# Fitting a nanobody to a Brenneria CdiI immunity protein

How can one binder satisfy a surface where oily and aromatic side chains lie among amides, hydroxyls and charges? Covering the oily groups is favorable, but burying a polar group without a partner has a cost. This largely helical site on a CdiI immunity protein domain-containing protein from Brenneria poses that problem.

Target sequence: MDDYPLLRNLIGAYFNQDIDIIAGTDSFEGQVEYYLADASEGFLRALTAEMDEFEARHPGELDDAFMQTFHPEVEIDDVGQFFADFRAIIQSKRNV

Starting nanobody: EVQLVESGGGLVQAGGSLRLSCVASGIITDNSFLAWYRQPPGNERDWVATIHKIFPTYADSVKGRFTVSRDNAKNTLYLQMNSLEPEDTATYYCWDAPRDIWGQGTLVTVSS

In silico complex, binder last:
């Protein structure tokens, strides 16, 4: 599963130059909530497993590896923080 | 329990087209995450295309030639493959990411 299909779809189709239009909001939290709307537990588990695997395979080079793997249209300066913020929103959905 | 069954594979000449189907035994919706993979002979299984909500994504090697789509009423995922090349020869698999289940595969052979 080195292809990261969920992350490729997340970055290529959602978190691009049009994310504010796609999600209907400029806020990061609102954009993530749009992406995760009605997500099943299985989906959330698959997504976080990809994030965990990507981090584990690229110690010390996460930002560069992310750029080279996903070619994001919009620069993500701190991929570790991006994943952490995403996980926090996922956790808040599970606690509600 | 959900099962995935691929069909539509076969022998086709280079430059030709095929349409693959993946029928799910359970309900699929816009929130499903379904993907096509392929395994060329003697090689690892490679990601091909994904669809989630209305947003497809593609491996670079198939962009512009392959189109993924979903018909929720028929519980079916499709892969339209155009401008086929011999390098597209592989067994094609459907994958449901949330459930981590795979179909049995359908063989596509592209002859020159």
């Amino acid at each position: 599963m080195d292809d990261y299909p969920l992350l490729r779809n997340l970055i290529g189709a959602y978190f691009n130059q049009d994310i504010d239009i796609i999600a209907g909001t400029d806020s990061f939290e609102g954009q993530v909530e749009y992406y995760l709307a009605d997500a099943s537990e299985g989906f959330l588990r698959a997504l976080t497993a990809e994030m965990d695997e990507f981090e584990a395979r690229h110690p010390g080079e996460l930002d560069d590896a992310f750029m080279q793997t996903f070619h994001p249209e919009v620069e993500i300066d701190d991929v570790g923080q991006f994943f952490a913020d995403f996980r926090a929103i996922i956790q808040s959905k599970r606690n509600v | 329990e959900v099962q995935l069954v691929e069909s539509g594979g076969g022998l086709v000449q280079a430059g030709g087209s095929l349409r693959l189907s993946c029928v799910a035994s359970g309900i699929i919706t816009d929130n499903s995450f379904l993907a096509w993979y392929r395994q060329p002979p003697g090689n690892e299984r490679d990601w091909v295309a994904t669809i989630h909500k209305i947003f497809p994504t593609y491996a670079d090697s198939v962009k512009g030639r392959f189109t993924v789509s979903r018909d929720n009423a028929k519980n079916t995922l499709y892969l339209q493959m155009n401008s086929l090349e011999p390098e597209d020869t592989a067994t094609y698999y459907c994958w449901d990411a949330p459930r981590d289940i795979w179909g049995q595969g359908t063989l596509v052979t592209v002859s020159s």

All structures and outcomes here are computed, with nothing measured in a lab. Numbering is sequential along each chain, not by an antibody scheme. Each design modifies the best so far, the incumbent, and replacements carry forward only when their design takes its place.

## 1. Position 56

The binder's Pro56, in its CDR2 loop, only grazes target Asn9. What does Pro56 to Phe do?

Predicted affinity is far lower, and no reliable binding pose emerges. Proline's rigid ring may be shaping the loop.

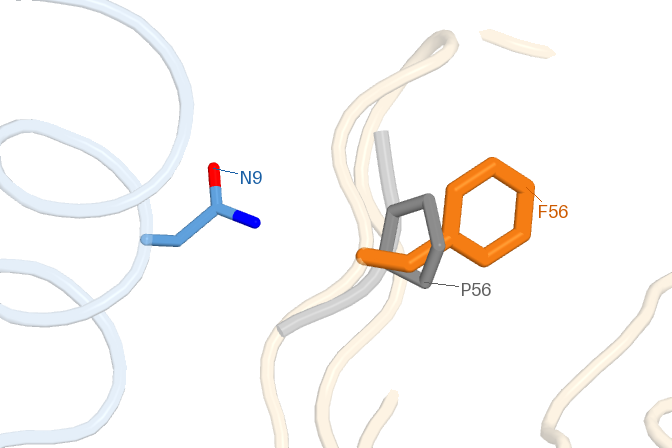
Pro56 to Phe near target Asn9, with the old side chain gray, the new one orange and target residues blue. These views use one predicted model apiece and draw its polar contacts as dashes; the text counts only contacts that most of the models share.

## 2. Positions 31, 56 and 57

CDR1's Asn31 brushes target Ala37 and Asp38, while Thr57, beside Pro56, hydrogen-bonds to target Asn9. What follows from Asn31 to Asp, Pro56 to Val and Thr57 to Ser?

Predicted affinity drops sharply, and the pose is uncertain. Losing proline again is a possible cause, though the replacements cannot be separated.

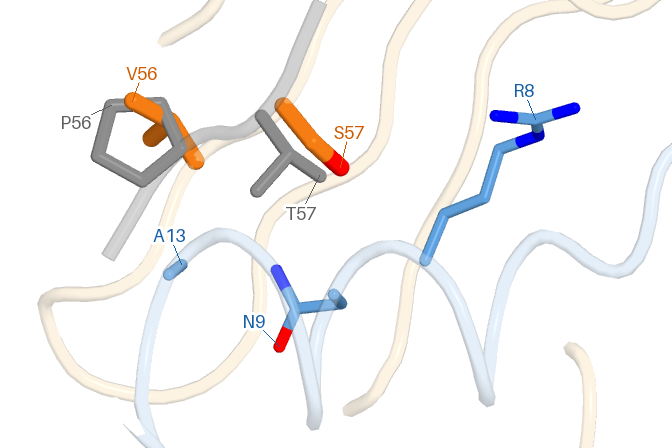
Thr57 to Ser and Pro56 to Val near target Arg8, Asn9 and Ala13.

## 3. Positions 33 and 97

CDR1's Phe33 rests against target Pro5, Leu6, Asn9 and Phe43; CDR3's Ala97 just reaches target Leu6 and Ala46. How do Phe33 to Leu and Ala97 to Tyr fare?

Predicted affinity is much lower. Tyr97 settles against Leu6 and Ala46, but Leu33 keeps only Pro5 and Leu6, suggesting that leucine cannot span the patch.

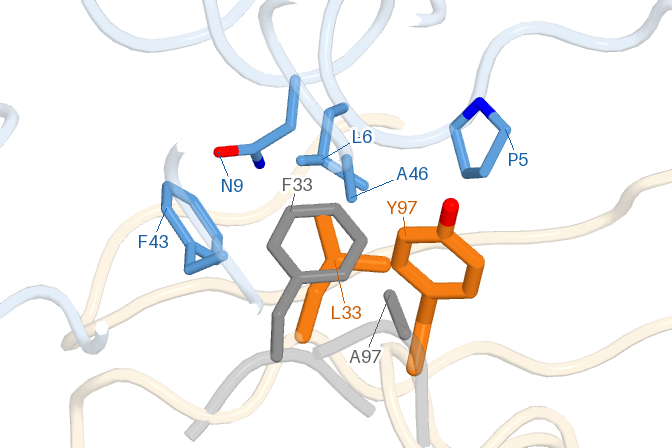
Phe33 to Leu and Ala97 to Tyr near target Pro5, Leu6, Phe43 and Ala46.

## 4. Position 57

Thr57 lies against target Asn9 and hydrogen-bonds to it. What happens with Thr57 to Tyr?

Predicted affinity is higher, making this the incumbent. Tyr57 covers target Arg8, Asn9 and Gly12, while binder Thr50 now bonds to Asn9 and framework Tyr37 to target Asp3. Gly12, lacking a side chain, probably leaves room for a flat ring on the helix.

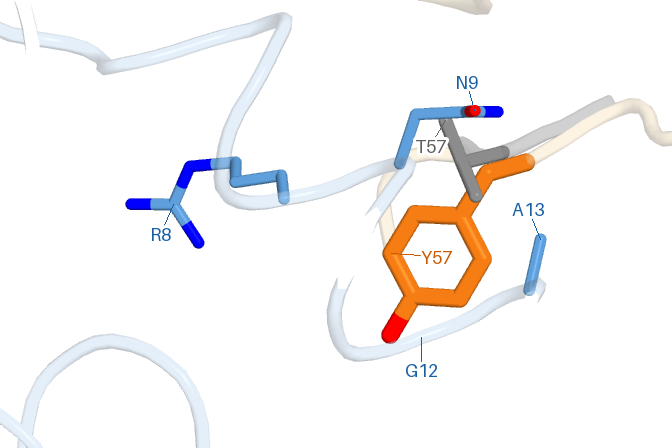
Thr57 to Tyr beside target Arg8, Asn9, Gly12 and Ala13.

## 5. Positions 33, 50 and 57

Phe33, Thr50 and Tyr57 all meet target Asn9. What comes of Phe33 to Tyr, Thr50 to Phe and Tyr57 to Ser?

The design has far lower predicted affinity and no dependable pose. Crowding around Asn9 or losing the ring at 57 could be responsible.

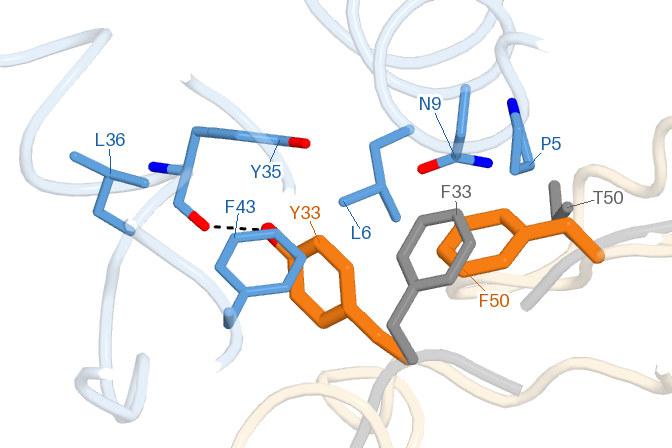
Phe33 to Tyr and Thr50 to Phe near target Leu6, Asn9 and Phe43.

## 6. Position 57

Tyr57 lies across target Arg8, Asn9 and Gly12. What does Tyr57 to Gly do alone?

Predicted affinity falls steeply, and the binder cannot be placed with confidence. Glycine removes the packing surface and may also loosen the loop.

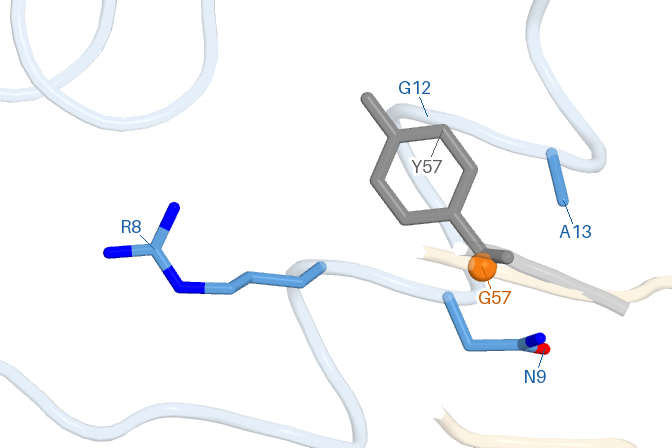
Tyr57 to Gly beside target Arg8, Asn9 and Gly12.

## 7. Position 57

On that same patch, what about Tyr57 to Phe, which removes the hydroxyl?

Predicted affinity is about the same, so tyrosine stays. Phe57 still contacts target Arg8 and Gly12, suggesting that the ring matters more than its hydroxyl.

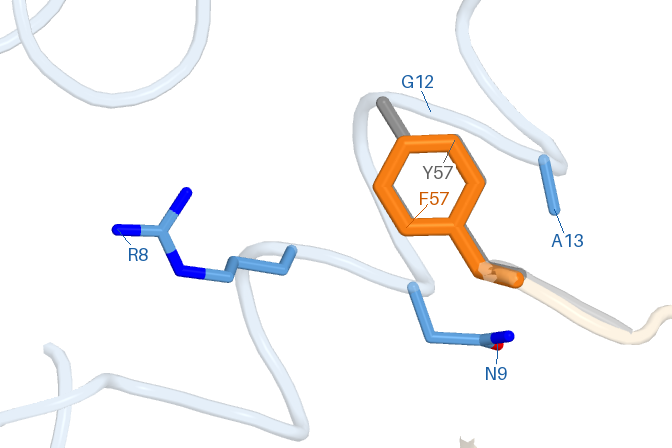
Tyr57 to Phe beside target Arg8, Asn9 and Gly12.

## 8. Positions 55 and 57

CDR2's Phe55 touches target Tyr14, Ile22 and Tyr34, and its backbone bonds to Asn9, which Tyr57 also touches. How do Phe55 to Ile and Tyr57 to Glu fare?

Much lower predicted affinity results. Ile55 keeps only Tyr14, while Glu57 bonds to target Asn9 and meets Gly12 and Ala13. Binder Tyr37 and Thr50 lose their hydrogen bonds, so removing both rings may disturb the wider fit.

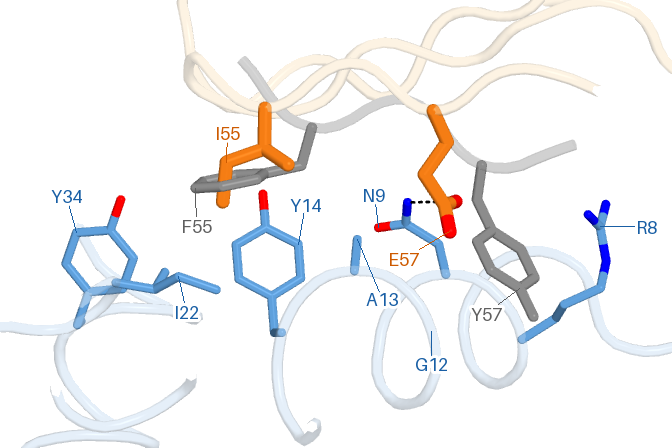
Phe55 to Ile and Tyr57 to Glu near target Asn9, Gly12, Tyr14 and Ile22.

## 9. Positions 52 and 98

CDR2's His52 hydrogen-bonds to target Tyr14 and nestles against Tyr35 and Phe43; CDR3's Pro98 touches target Gly42 and Phe43. What do His52 to Phe and Pro98 to Asp bring?

Predicted affinity is higher, and both enter the incumbent. Phe52 keeps Tyr35 and Phe43, and Asp98 hydrogen-bonds to target Ser40. Either a less polar ring among aromatics or the new bond could explain the gain.

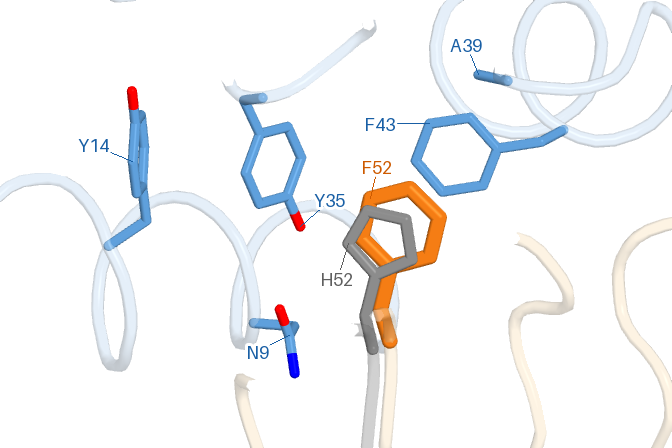
His52 to Phe among target Tyr14, Tyr35 and Phe43.

## 10. Position 55

Phe55 now sits against target Tyr14, Ile22 and Tyr35. What is the effect of Phe55 to Arg?

Predicted affinity is essentially unchanged, and the incumbent stands. Arg55 lies along target Ala13, Tyr14 and Ile22 and bonds to Ala13's backbone. Its long chain and polar tip apparently make up for the ring.

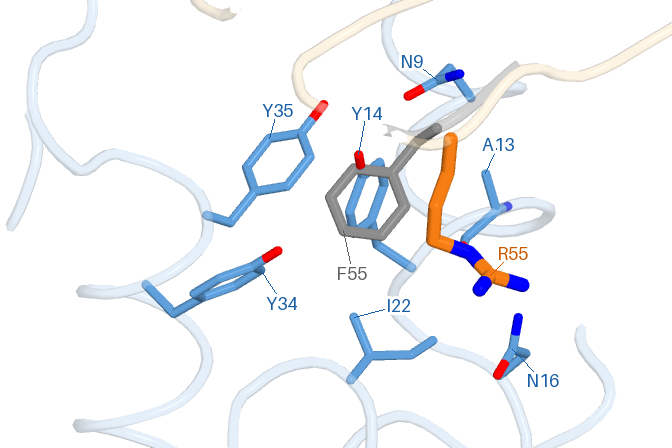
Phe55 to Arg near target Ala13, Tyr14 and Ile22.

## 11. Positions 31, 32 and 55

In CDR1, Asn31 touches target Asp38 and Ser32 has no steady partner. What if Asn31 to Gly and Ser32 to Gly accompany Phe55 to Arg?

Predicted affinity is higher, and all three carry forward. Gly31 forms a backbone-to-backbone hydrogen bond with target Ser40, Gly32 skims that residue, and Arg55 repeats its earlier contacts. Since arginine alone is neutral, the glycines probably contribute, perhaps by letting CDR1 bend closer.

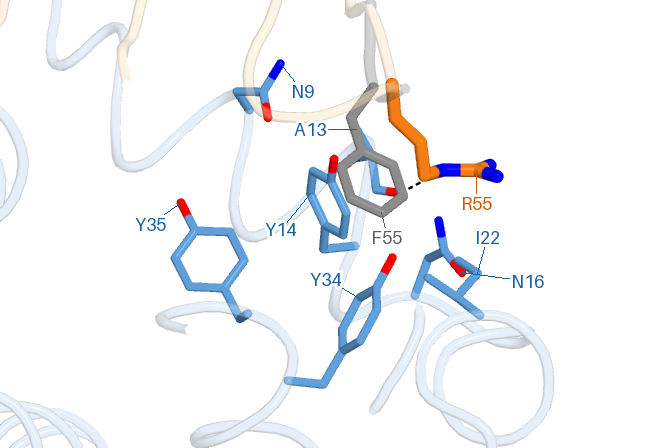
Phe55 to Arg near target Asn9, Ala13, Tyr14 and Ile22.

## 12. Positions 31 and 98

Gly31 and Asp98 both bond to target Ser40, and Asp98 also touches Gly42 and Phe43. Where do Gly31 to Pro and Asp98 to Arg lead?

Predicted affinity is far lower, with no trustworthy pose. Proline restricts the backbone and arginine reverses the charge, so either might disrupt bonding to Ser40.

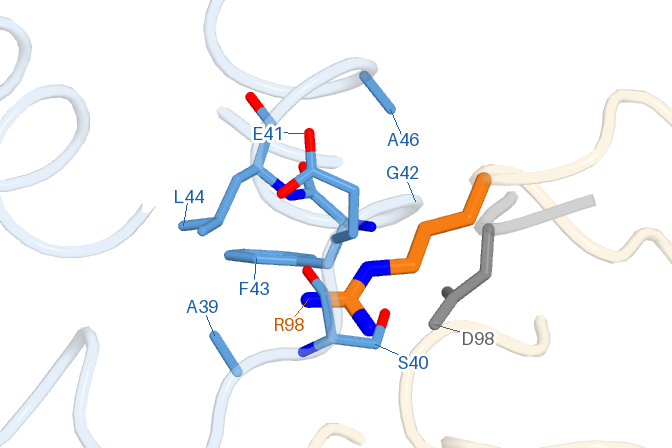
Asp98 to Arg, laid onto the earlier design's pose, near target Ser40, Gly42 and Phe43.

## 13. Positions 33, 51 and 52

Phe33 and Phe52 both contact target Phe43, while Ile51 scarcely meets target Asn9. What about Phe33 to Val, Ile51 to Glu and Phe52 to Ile?

Together they give much lower predicted affinity. Val33 loses target Pro5 and Asn9, Ile52 gains neighbors but loses target Tyr35, and Glu51 stays marginal. Branched side chains may fit less well than rings, though the new charge could also matter.

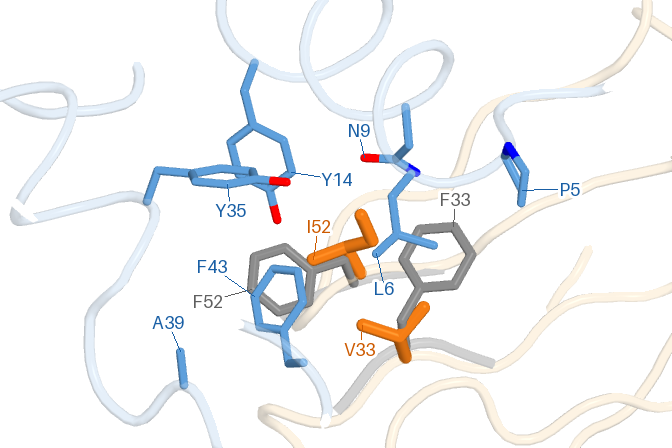
Phe52 to Ile and Phe33 to Val near target Leu6, Tyr35 and Phe43.

## 14. Positions 31, 55 and 57

Gly31 bonds to target Ser40, Arg55 reaches target Ala13 and Ile22, and Tyr57 covers the helix around Gly12. How do Gly31 to Lys, Arg55 to Thr and Tyr57 to Ala fare?

Predicted affinity is sharply lower. Lys31 loses the Ser40 bond, Thr55 misses Ile22, and Ala57 touches only target Asn9. These losses plausibly add up.

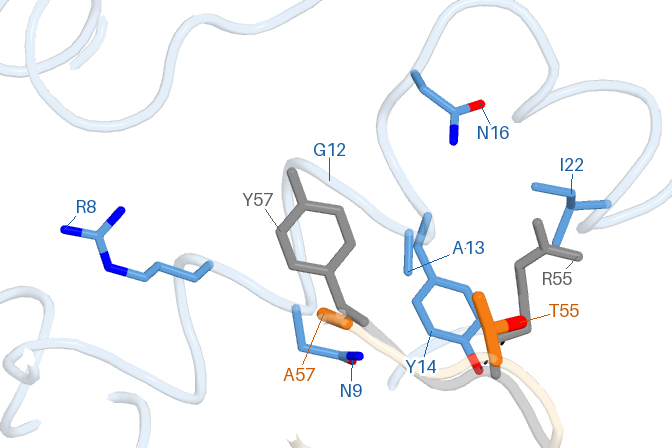
Arg55 to Thr and Tyr57 to Ala near target Asn9, Ala13 and Ile22.

## 15. Position 57

Tyr57 spans target Arg8, Asn9, Gly12 and Ala13. What does Tyr57 to Ser do by itself?

It leaves predicted affinity far lower. Ser57 hydrogen-bonds to Asn9 while binder Thr50 stops doing so, a trade that seemingly cannot repay the lost ring.

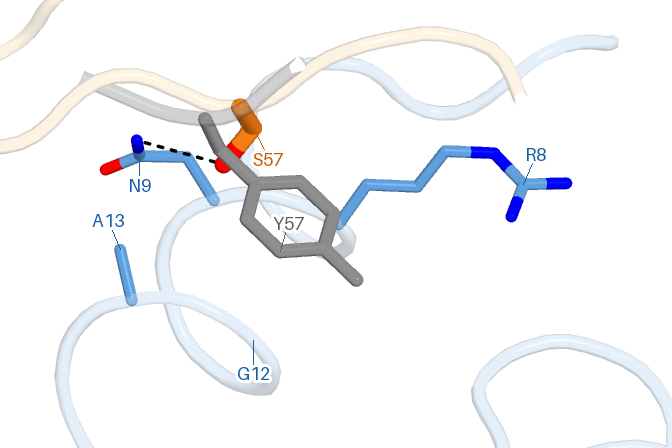
Tyr57 to Ser beside target Arg8, Asn9, Gly12 and Ala13.

## 16. Positions 32 and 52

Gly32 grazes target Ser40, and Phe52 adjoins target Tyr35 and Phe43. What follows from Gly32 to Leu and Phe52 to His?

Predicted affinity is lower. His52 regains its side-chain bond to target Tyr14, but binder Ile54 and Arg55 lose their backbone bonds to it. Leu32 finds no steady partner, and Gly31 releases Ser40. Either replacement may shift its loop.

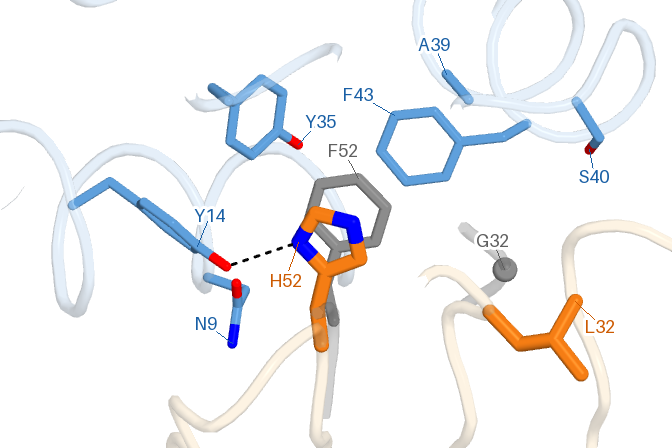
Phe52 to His and Gly32 to Leu near target Tyr14, Tyr35, Ser40 and Phe43.

## 17. Positions 51 and 57

Ile51 just brushes target Asn9, which lies under Tyr57. What do Ile51 to Gln and Tyr57 to His do?

Predicted affinity is much lower. Gln51 makes no lasting contact, His57 keeps all of tyrosine's partners except Asn9, and binder Gly31 and Arg55 each lose a backbone bond. Histidine may be too small or polar, or Ile51 may support the loop from within.

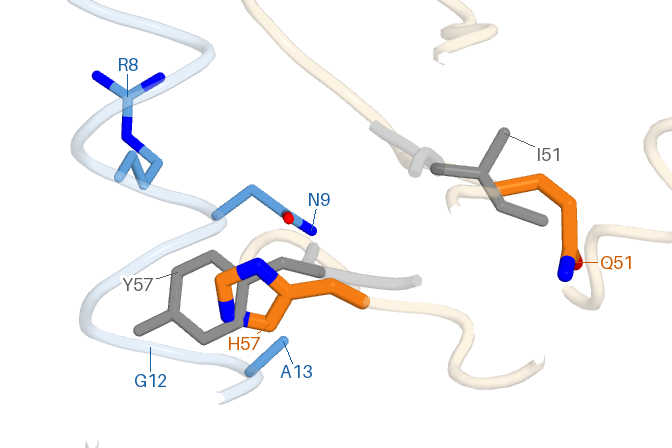
Tyr57 to His and Ile51 to Gln near target Arg8, Asn9 and Gly12.

## What the target wants

Design 11 is the best overall, with a confidently modelled interface and far higher predicted affinity than the start. It carries Asn31 to Gly, Ser32 to Gly, His52 to Phe, Phe55 to Arg, Thr57 to Tyr and Pro98 to Asp.

Final sequence: EVQLVESGGGLVQAGGSLRLSCVASGIITDGGFLAWYRQPPGNERDWVATIFKIRPYYADSVKGRFTVSRDNAKNTLYLQMNSLEPEDTATYYCWDADRDIWGQGTLVTVSS

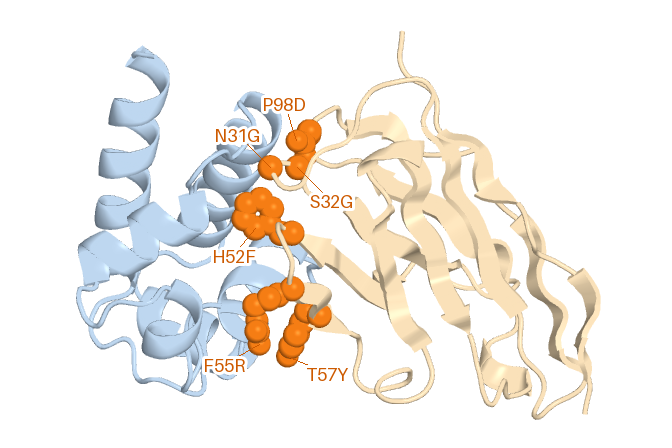
The final complex, with the target pale blue, the binder pale orange and side chains that differ from the start as orange spheres.

The predictions most clearly favor Tyr or Phe at binder position 57, lying on the target helix between Arg8 and Ala13. Position 55 accepts Phe or Arg, both long enough to reach target Ile22. On the less certain evidence of combined replacements, they favor Phe33 and Phe52 around target Phe43, and glycines at 31 and 32 with Asp98 around target Ser40. Binder Thr50 and the CDR2 backbone supply hydrogen-bond partners for target Asn9 and Tyr14.

The predictions disfavor Gly or Ser at 57, replacing Pro56 and, more tentatively, shrinking Phe33 or making Ile51 polar. Overall, they favor rings over the helices, with loops shaped to pair the polar groups alongside.